# Side-chain replacements in a minibinder against a KaiC-like protein

The target is a KaiC-like domain-containing protein from Methanomicrobiaceae.

Target sequence: MASIDEILAGGDAGLVVLAETSAEVFQDCTPDLVRKLTEKEYNVVIITINNPSTILKKSYIKSGIDVEKVFFIDSITKYALGGLPEDKDESMYFINQPGSLTDIGIELNKSFARLGGQKVCVIIDSINTMLIYTPSQTLIKFIHFLSNKLRLLHYLGVYICINGSIDPLLTNQLKSLSDEFIKL

Starting binder: NPPLSAEENLEIIETLLEMYRFFKRMAEEDAAAGDEEGQASSERFVASLERAIRAYFRRYLRELRRQ

Structure prediction before any mutation:
């Protein structure tokens, strides 16, 4: 089983990784992943459903992450607040509701156009929380579509899931769509 | 933020069309396999894509007229 360090050392782009974490380490593993990616010159586009992007960015700054390379597709803040946060900035792109795969696709396209010619990693944080708002069969098909797009663009994809909180059958489907399966 | 240019709207429409074609194919495969639930799920997402395509096409036309 490869590690994220081994995948990044290989220098390969156009890979899609299913990354399993535990509930105990979930809050800590994403900043470490983002740090490692930015140190390898990736621009990181994070689709976040777990935490508001303003909270995540403050945490990343505090952790010393090169946040100039980090961009957020924030699917939860507008839904939770009914509006935009006061401390938003240009790295944050807000979707009206967490279940809108259409809006996620649109914001991803805009990011790909803006970051063209550069190293890009898309992070889904997390599959578990997307399943709260999106039927599993629709989500699997969207992940299939996104994975093919990332491979063709030579981008890296990292889909985060929490161990034991997803139907094993669904986990197996996600593994079959992925090039690598790792534990964070 | 300024409104998207006509070209930017068109790029979004192209992305939405890519998703539309993909999910239409998935719905057809589900139907052929007798998976009525999977087919219905894909068709609901296709409907949302059609609505978005129409909306962005109207924006595209509006931006062309402003040029």
């Amino acid at each position: 089983m490869a590690s994220i360090d081994e995948i990044l050392a290989g220098g390969d782009a156009g890979l899609v990784v299913l990354a399993e974490t535990s509930a105990e380490v979930f809050q800590d593993c994403t900043p470490d992943l983002v740090r490692k990616l930015t140190e390898k010159e990736y621009n990181v586009v994070i689709i976040t459903i777990n935490n508001p992007s303003t909270i995540l960015k403050k945490s990343y700054i505090k952790s010393g992450i090169d946040v100039e390379k980090v961009f957020f597709i924030d699917s939860i803040t507008k839904y939770a607040l009914g509006g935009l946060p006061e401390d938003k900035d240009e790295s944050m792109y807000f979707i009206n509701q967490p279940g809108s795969l259409t809006d996620i696709g649109i914001e991803l396209n805009k990011s790909f156009a803006r970051l063209g010619g550069q190293k890009v990693c898309v992070i889904i944080d997390s599959i578990n929380t997307m399943l709260i708002y999106t039927p599993s069969q629709t989500l699997i098909k969207f992940i299939h579509f996104l994975s093919n797009k990332l491979r063709l663009l030579h981008y890296l994809g990292v889909y985060i899931c929490i161990n034991g909180s997803i139907d094993p059958l669904l986990t197996n489907q996600l593994k079959s769509l992925s090039d690598e399966f790792i534990k964070l | 933020n300024p409104p998207l240019s006509a070209e930017e709207n068109l790029e979004i429409i192209e992305t939405l069309l890519e998703m539309y074609r993909f999910f239409k194919r998935m719905a057809e495969e589900d139907a052929a396999a007798g998976d009525e639930e999977g087919q219905a799920s894909s068709e609901r997402f296709v409907a949302s894509l059609e609505r978005a395509i129409r909306a962005y096409f109207r924006r595209y036309l509006r931006e062309l007229r402003r040029q």

All structures and outcomes here are computational predictions, with no experimental check.

## The target's lysines and hydrophobic surface

With E18R and D30A, the binder is predicted to grip the target far worse than the reference, the best design so far and here the starting one. In the reference, Glu18 and Asp30 on binder helix 1 form salt bridges with target Lys149 and Lys141, respectively. The mutant cannot be placed reliably, plausibly because arginine puts a positive charge beside one lysine while alanine leaves the other without its partner.

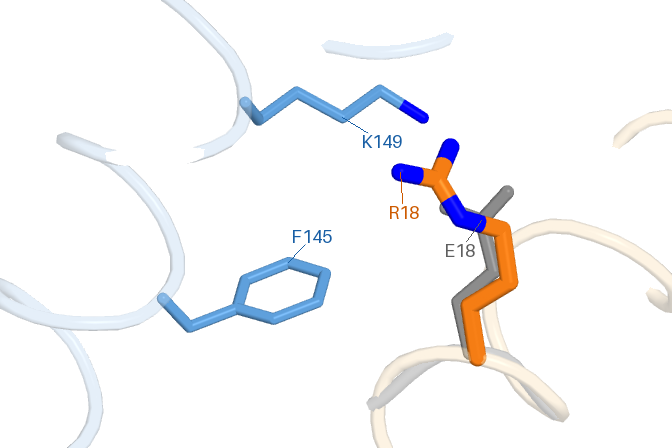
E18R near target Phe145 and Lys149, with the mutant overlaid on the reference pose, the old side chain gray, the new one orange and target residues blue. Here and below, any dashes link polar atoms that lie close in one sampled model; the text follows the consensus of the predictions, so the two can differ.

Modeling suggests that, upon L16A and Y56F, the binder loses much of its affinity. Leu16 on helix 1 and Tyr56 on helix 2 both rest against target Ile106. Phe56 keeps that contact, whereas the short Ala16 makes no lasting one. Lost hydrophobic packing is a likely cause, although the missing tyrosine hydroxyl may also matter.

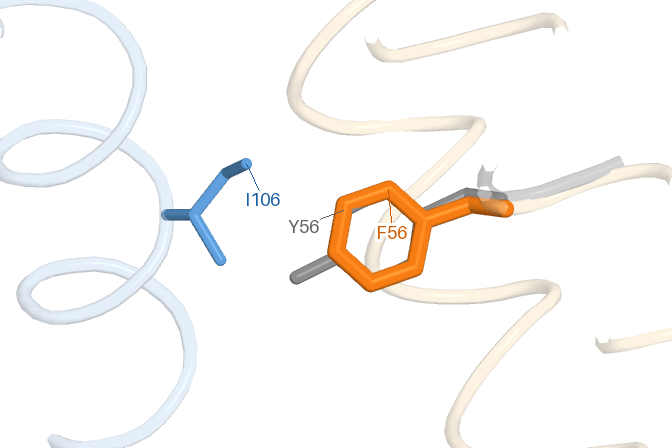
Y56F beside target Ile106.

The predicted consequence of L49F is greatly weakened binding. Leu49, on binder helix 2, lies against target Thr102, and with phenylalanine there the model finds no dependable binding arrangement. The larger, rigid ring probably does not fit the space that leucine occupies.

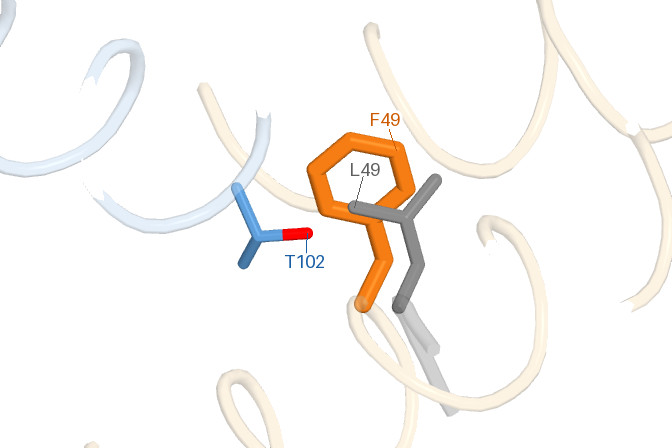
L49F beside target Thr102.

The pair E18W and M19V is predicted to reduce affinity sharply. In the reference, binder Glu18 touches target Phe145 as well as pairing with Lys149, and Met19 spans target Gly105, Phe142 and Phe145. Tryptophan cannot form the salt bridge, and valine is shorter and less suited to a helix than methionine. Either could explain why the mutant has no well-defined position on the target.

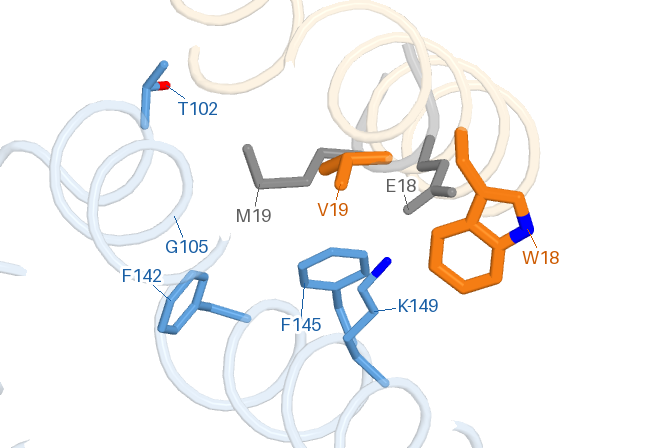
M19V and E18W with target Thr102, Gly105, Phe142, Phe145 and Lys149.

The computed affinity of the mutant carrying F23L, D35E, S41R and L49M falls steeply. In the reference, Phe23 lies against target Lys141 and Phe142, Ser41 hydrogen-bonds to Thr138, and Leu49 meets Thr102. Asp35, in a binder loop, has no persistent contact. The mutant's placement is too uncertain to assign a cause, but losing a ring at 23 and adding a long cation at 41 are both candidates.

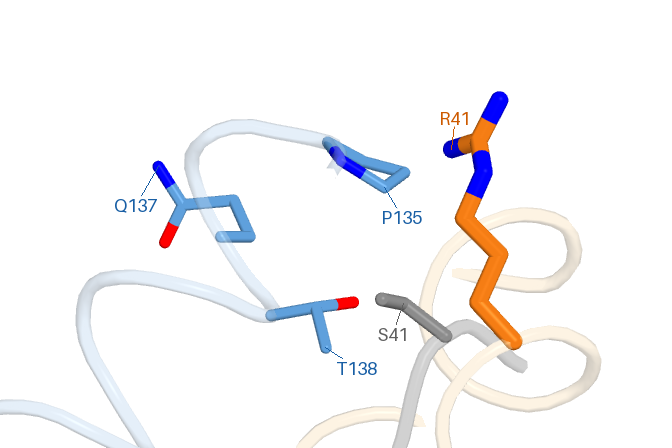
S41R near target Pro135, Gln137 and Thr138.

With L16M, the binder is predicted to grip the target worse. Met16 keeps leucine's contact with target Ile106 and also reaches Thr102, but binder Tyr56 loses its hold on Ile106. The longer, more flexible side chain may disturb the packing around that isoleucine, so extra reach brings no net benefit.

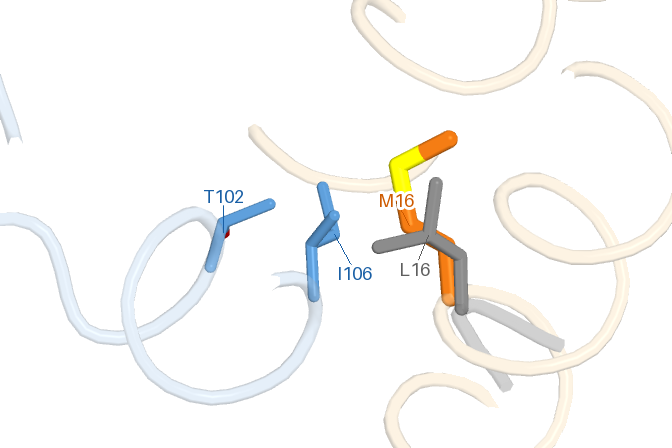
L16M with target Thr102 and Ile106.

## Around target Lys141, His144 and Phe145

Modeling suggests that, upon F22N, M26E, S48Q and Y56V, the binder loses a great deal of affinity. Asn22 retains Phe22's contact with target Phe145 but not with His144. Val56 no longer reaches Ile106, and Gln48 loses serine's marginal contact with Thr102. Glu26 forms a salt bridge with Lys141, where methionine only made nonpolar contact.

Neighboring binder residues shift too: Thr15 gains Ile106, Ser42 leans on Lys141, Phe23 trades Phe142 for Phe145, Met19 leaves Gly105, and the Gly38 backbone loses its hydrogen bond to Lys141. Removing the aromatic rings may account for the decline, but no replacement is tested alone.

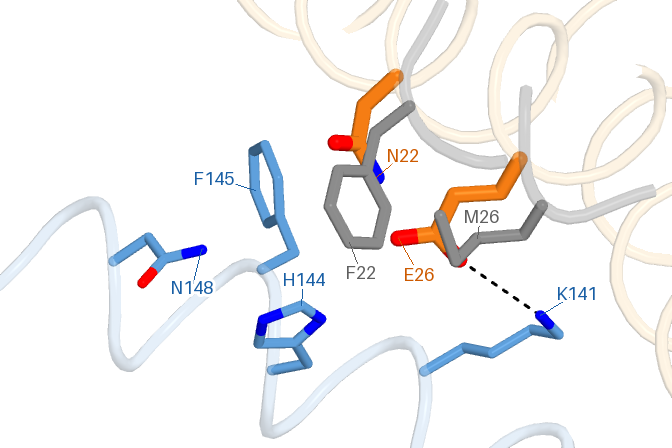
F22N and M26E with target Lys141, His144, Phe145 and Asn148.

The expected consequence of S42I and L49M, both on helix 2, is weakened binding. Ile42 exchanges serine's hydrogen bond to target Lys141 for nonpolar contact, and the bond from binder Gly38 to that lysine also disappears. Met49 touches Thr102 as leucine does. The branched isoleucine may crowd the lysine, though a contribution from Met49 cannot be excluded.

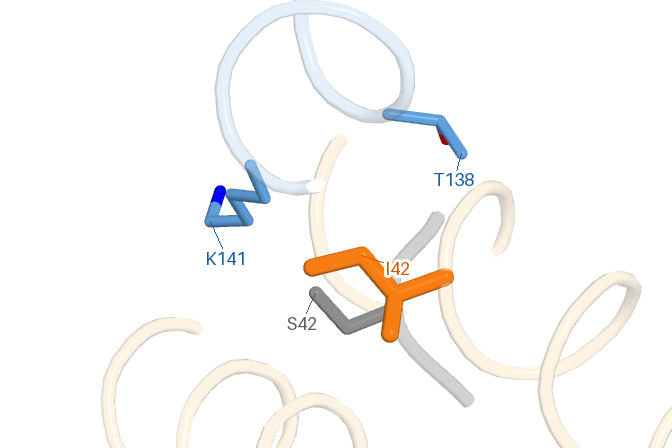
S42I beside target Thr138 and Lys141.

The combination of F22L and Y56F is predicted to reduce affinity greatly. Leu22 touches target Phe145 but misses His144, while Phe56 stays on Ile106. Binder Met19 again leaves Gly105, and Gly38 loses its bond to Lys141. Like asparagine, leucine seems unable to cover the surface that the Phe22 ring spans, although both of these mutants also lack Tyr56.

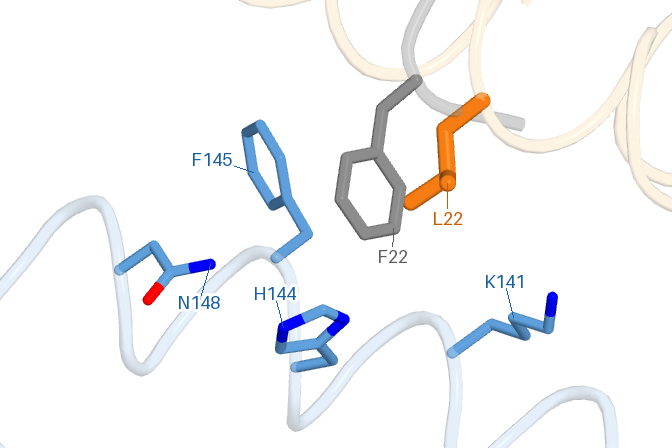
F22L with target Lys141, His144, Phe145 and Asn148.

## Around target Gly105, Ile106 and Asn109

The T15V mutant's predicted affinity increases. Thr15, on helix 1, touches target Asn109 and hydrogen-bonds to it. Valine has nearly the same shape with a methyl in place of the hydroxyl, and it gives up the bond while touching both Asn109 and Ile106. Hydrophobic contact appears to be worth more here than the polar interaction. This mutant becomes the reference.

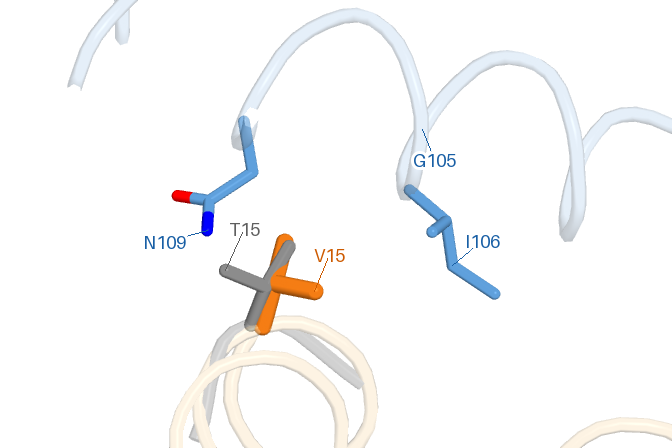
T15V with target Gly105, Ile106 and Asn109.

With V15F, M19L, S41A and S48T, the binder is predicted to grip the target better. Phe15 keeps valine's contacts and extends to target Gly105 and Phe145, while Leu19 stays on Phe142 and Phe145 but cedes Gly105. Glycine has no side chain, so it plausibly leaves room for a ring to lie close to the target helix.

Ala41 gives up serine's hydrogen bonds to Thr138 and only grazes that residue and Gln137. Thr48, like serine, just brushes Thr102. Broader packing at 15 is an attractive explanation, but the gain belongs to the whole set, which is carried into the new reference.

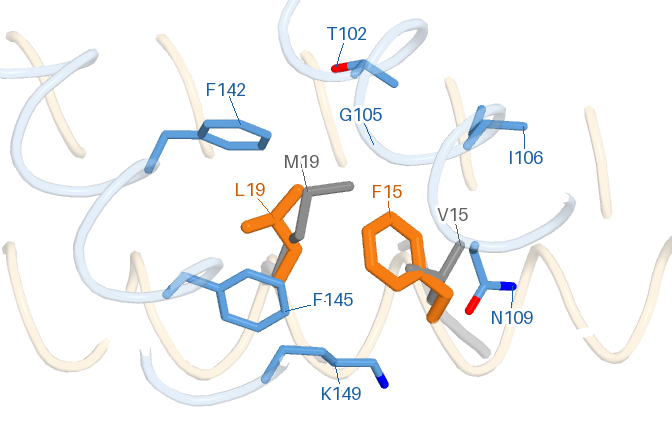
V15F and M19L with target Thr102, Gly105, Ile106, Asn109, Phe142, Phe145 and Lys149.

Modeling suggests that, upon F15Y, E37N, A41I and L49F, the binder loses much of its affinity. No reliable complex emerges. Tyr15 adds a hydroxyl to a closely packed ring, Asn37 shortens a side chain that skims target Gln137, and Ile41 adds bulk near Gln137 and Thr138. L49F, beside Thr102, is very damaging alone in the starting design and may suffice here, so the other replacements cannot be judged.

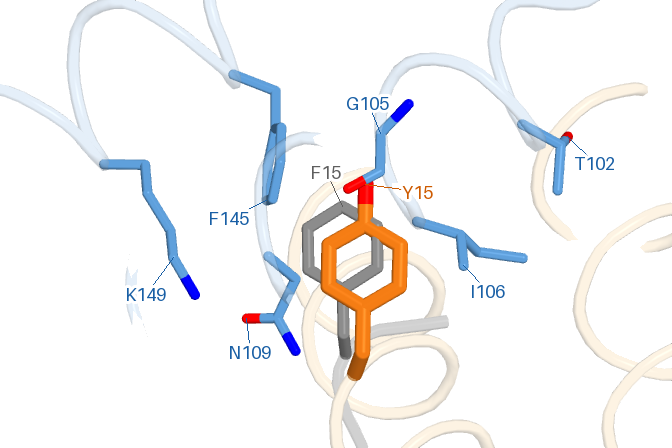
F15Y with target Thr102, Gly105, Ile106, Asn109, Phe145 and Lys149.

## Target Lys141 and the interface periphery

The predicted consequence of M26E and S42A is strengthened binding. Glu26 lies along target Lys141, as methionine does, and adds a salt bridge. Ala42 touches the lysine without serine's hydrogen bond, and the bond from binder Gly38 is lost as well. The charge pair may compensate for those bonds, while alanine favors a helix and takes less room than the isoleucine tried earlier.

M26E also appears in the much poorer mutant lacking Phe22 and Tyr56, so it does not ensure a gain by itself. Both replacements enter the reference.

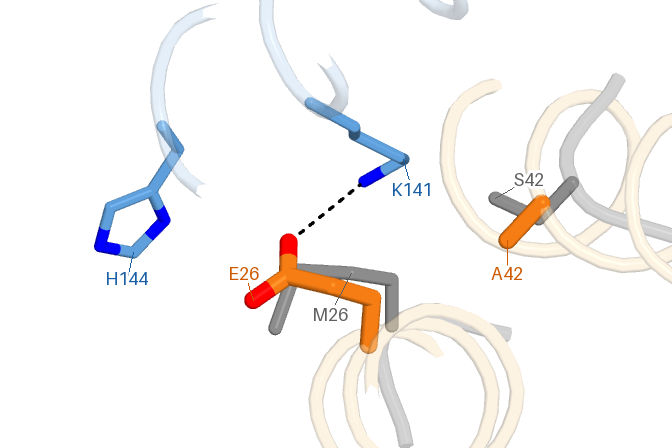
M26E and S42A with target Lys141 and His144.

E29Q is predicted to leave affinity about the same. Neither glutamate nor glutamine at this helix 1 position makes sustained contact with the target, which probably explains why removing the charge matters little. The reference keeps Glu29.

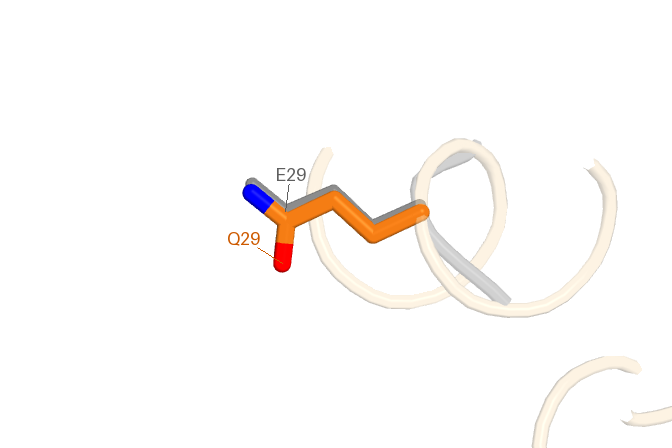
Close-up of E29Q, with no target residue near enough to be drawn.

The E14L mutant's modeled affinity is roughly maintained. Position 14 adjoins binder Phe15, yet neither glutamate nor leucine there engages the target. Added hydrophobicity seems to offer little without a surface to meet, and the reference keeps Glu14.

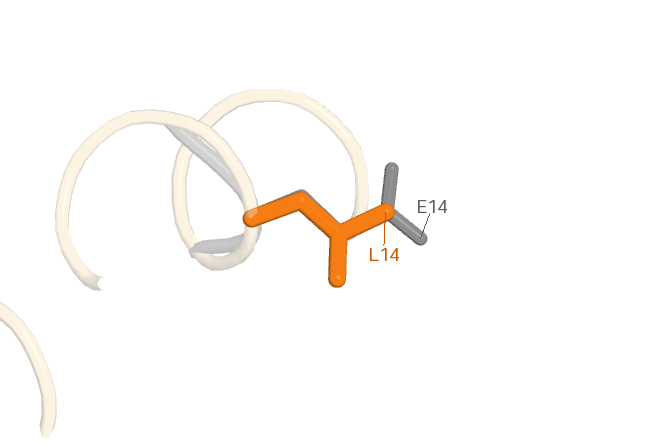
Close-up of E14L, with no target residue near enough to be drawn.

## The final interface

The best design differs from the start by T15F, M19L, M26E, S41A, S42A and S48T. It is predicted to bind far better than the starting binder, and its interface is modeled with confidence.

Final binder: NPPLSAEENLEIIEFLLELYRFFKREAEEDAAAGDEEGQAAAERFVATLERAIRAYFRRYLRELRRQ

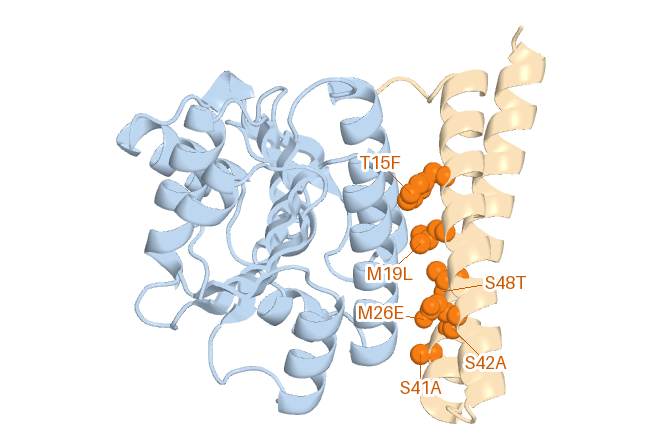
The final complex, with the target pale blue, the binder pale orange and side chains that differ from the start as orange spheres.

The predictions favor broad hydrophobic coverage of the target's helices, mostly from binder helix 1. Position 15 suits a nonpolar side chain, with phenylalanine spanning target Gly105, Ile106, Asn109 and Phe145 in the best design. Binder Ile12, Leu16 and Tyr56 gather around Ile106, and Leu19 covers Phe142 and Phe145. Aromatic rings at 22, 23 and 45 meet His144 and Phe145, Lys141 and Phe142, and Leu101 and Thr138, respectively.

Acidic residues are favored opposite the target's lysines, with binder Glu18 facing Lys149 and Glu26 and Asp30 facing Lys141. Small side chains suit binder positions 41 and 42, where serine's hydrogen bonds appear dispensable.

The clearest replacements to avoid are phenylalanine at 49 and methionine at 16, each unfavorable alone. Evidence from combined replacements also argues against shrinking Leu16 or Phe22, replacing Tyr56, removing the acids at 18 and 30, or adding bulk at 41 and 42. The changes tried at 14 and 29, away from the target, make little predicted difference.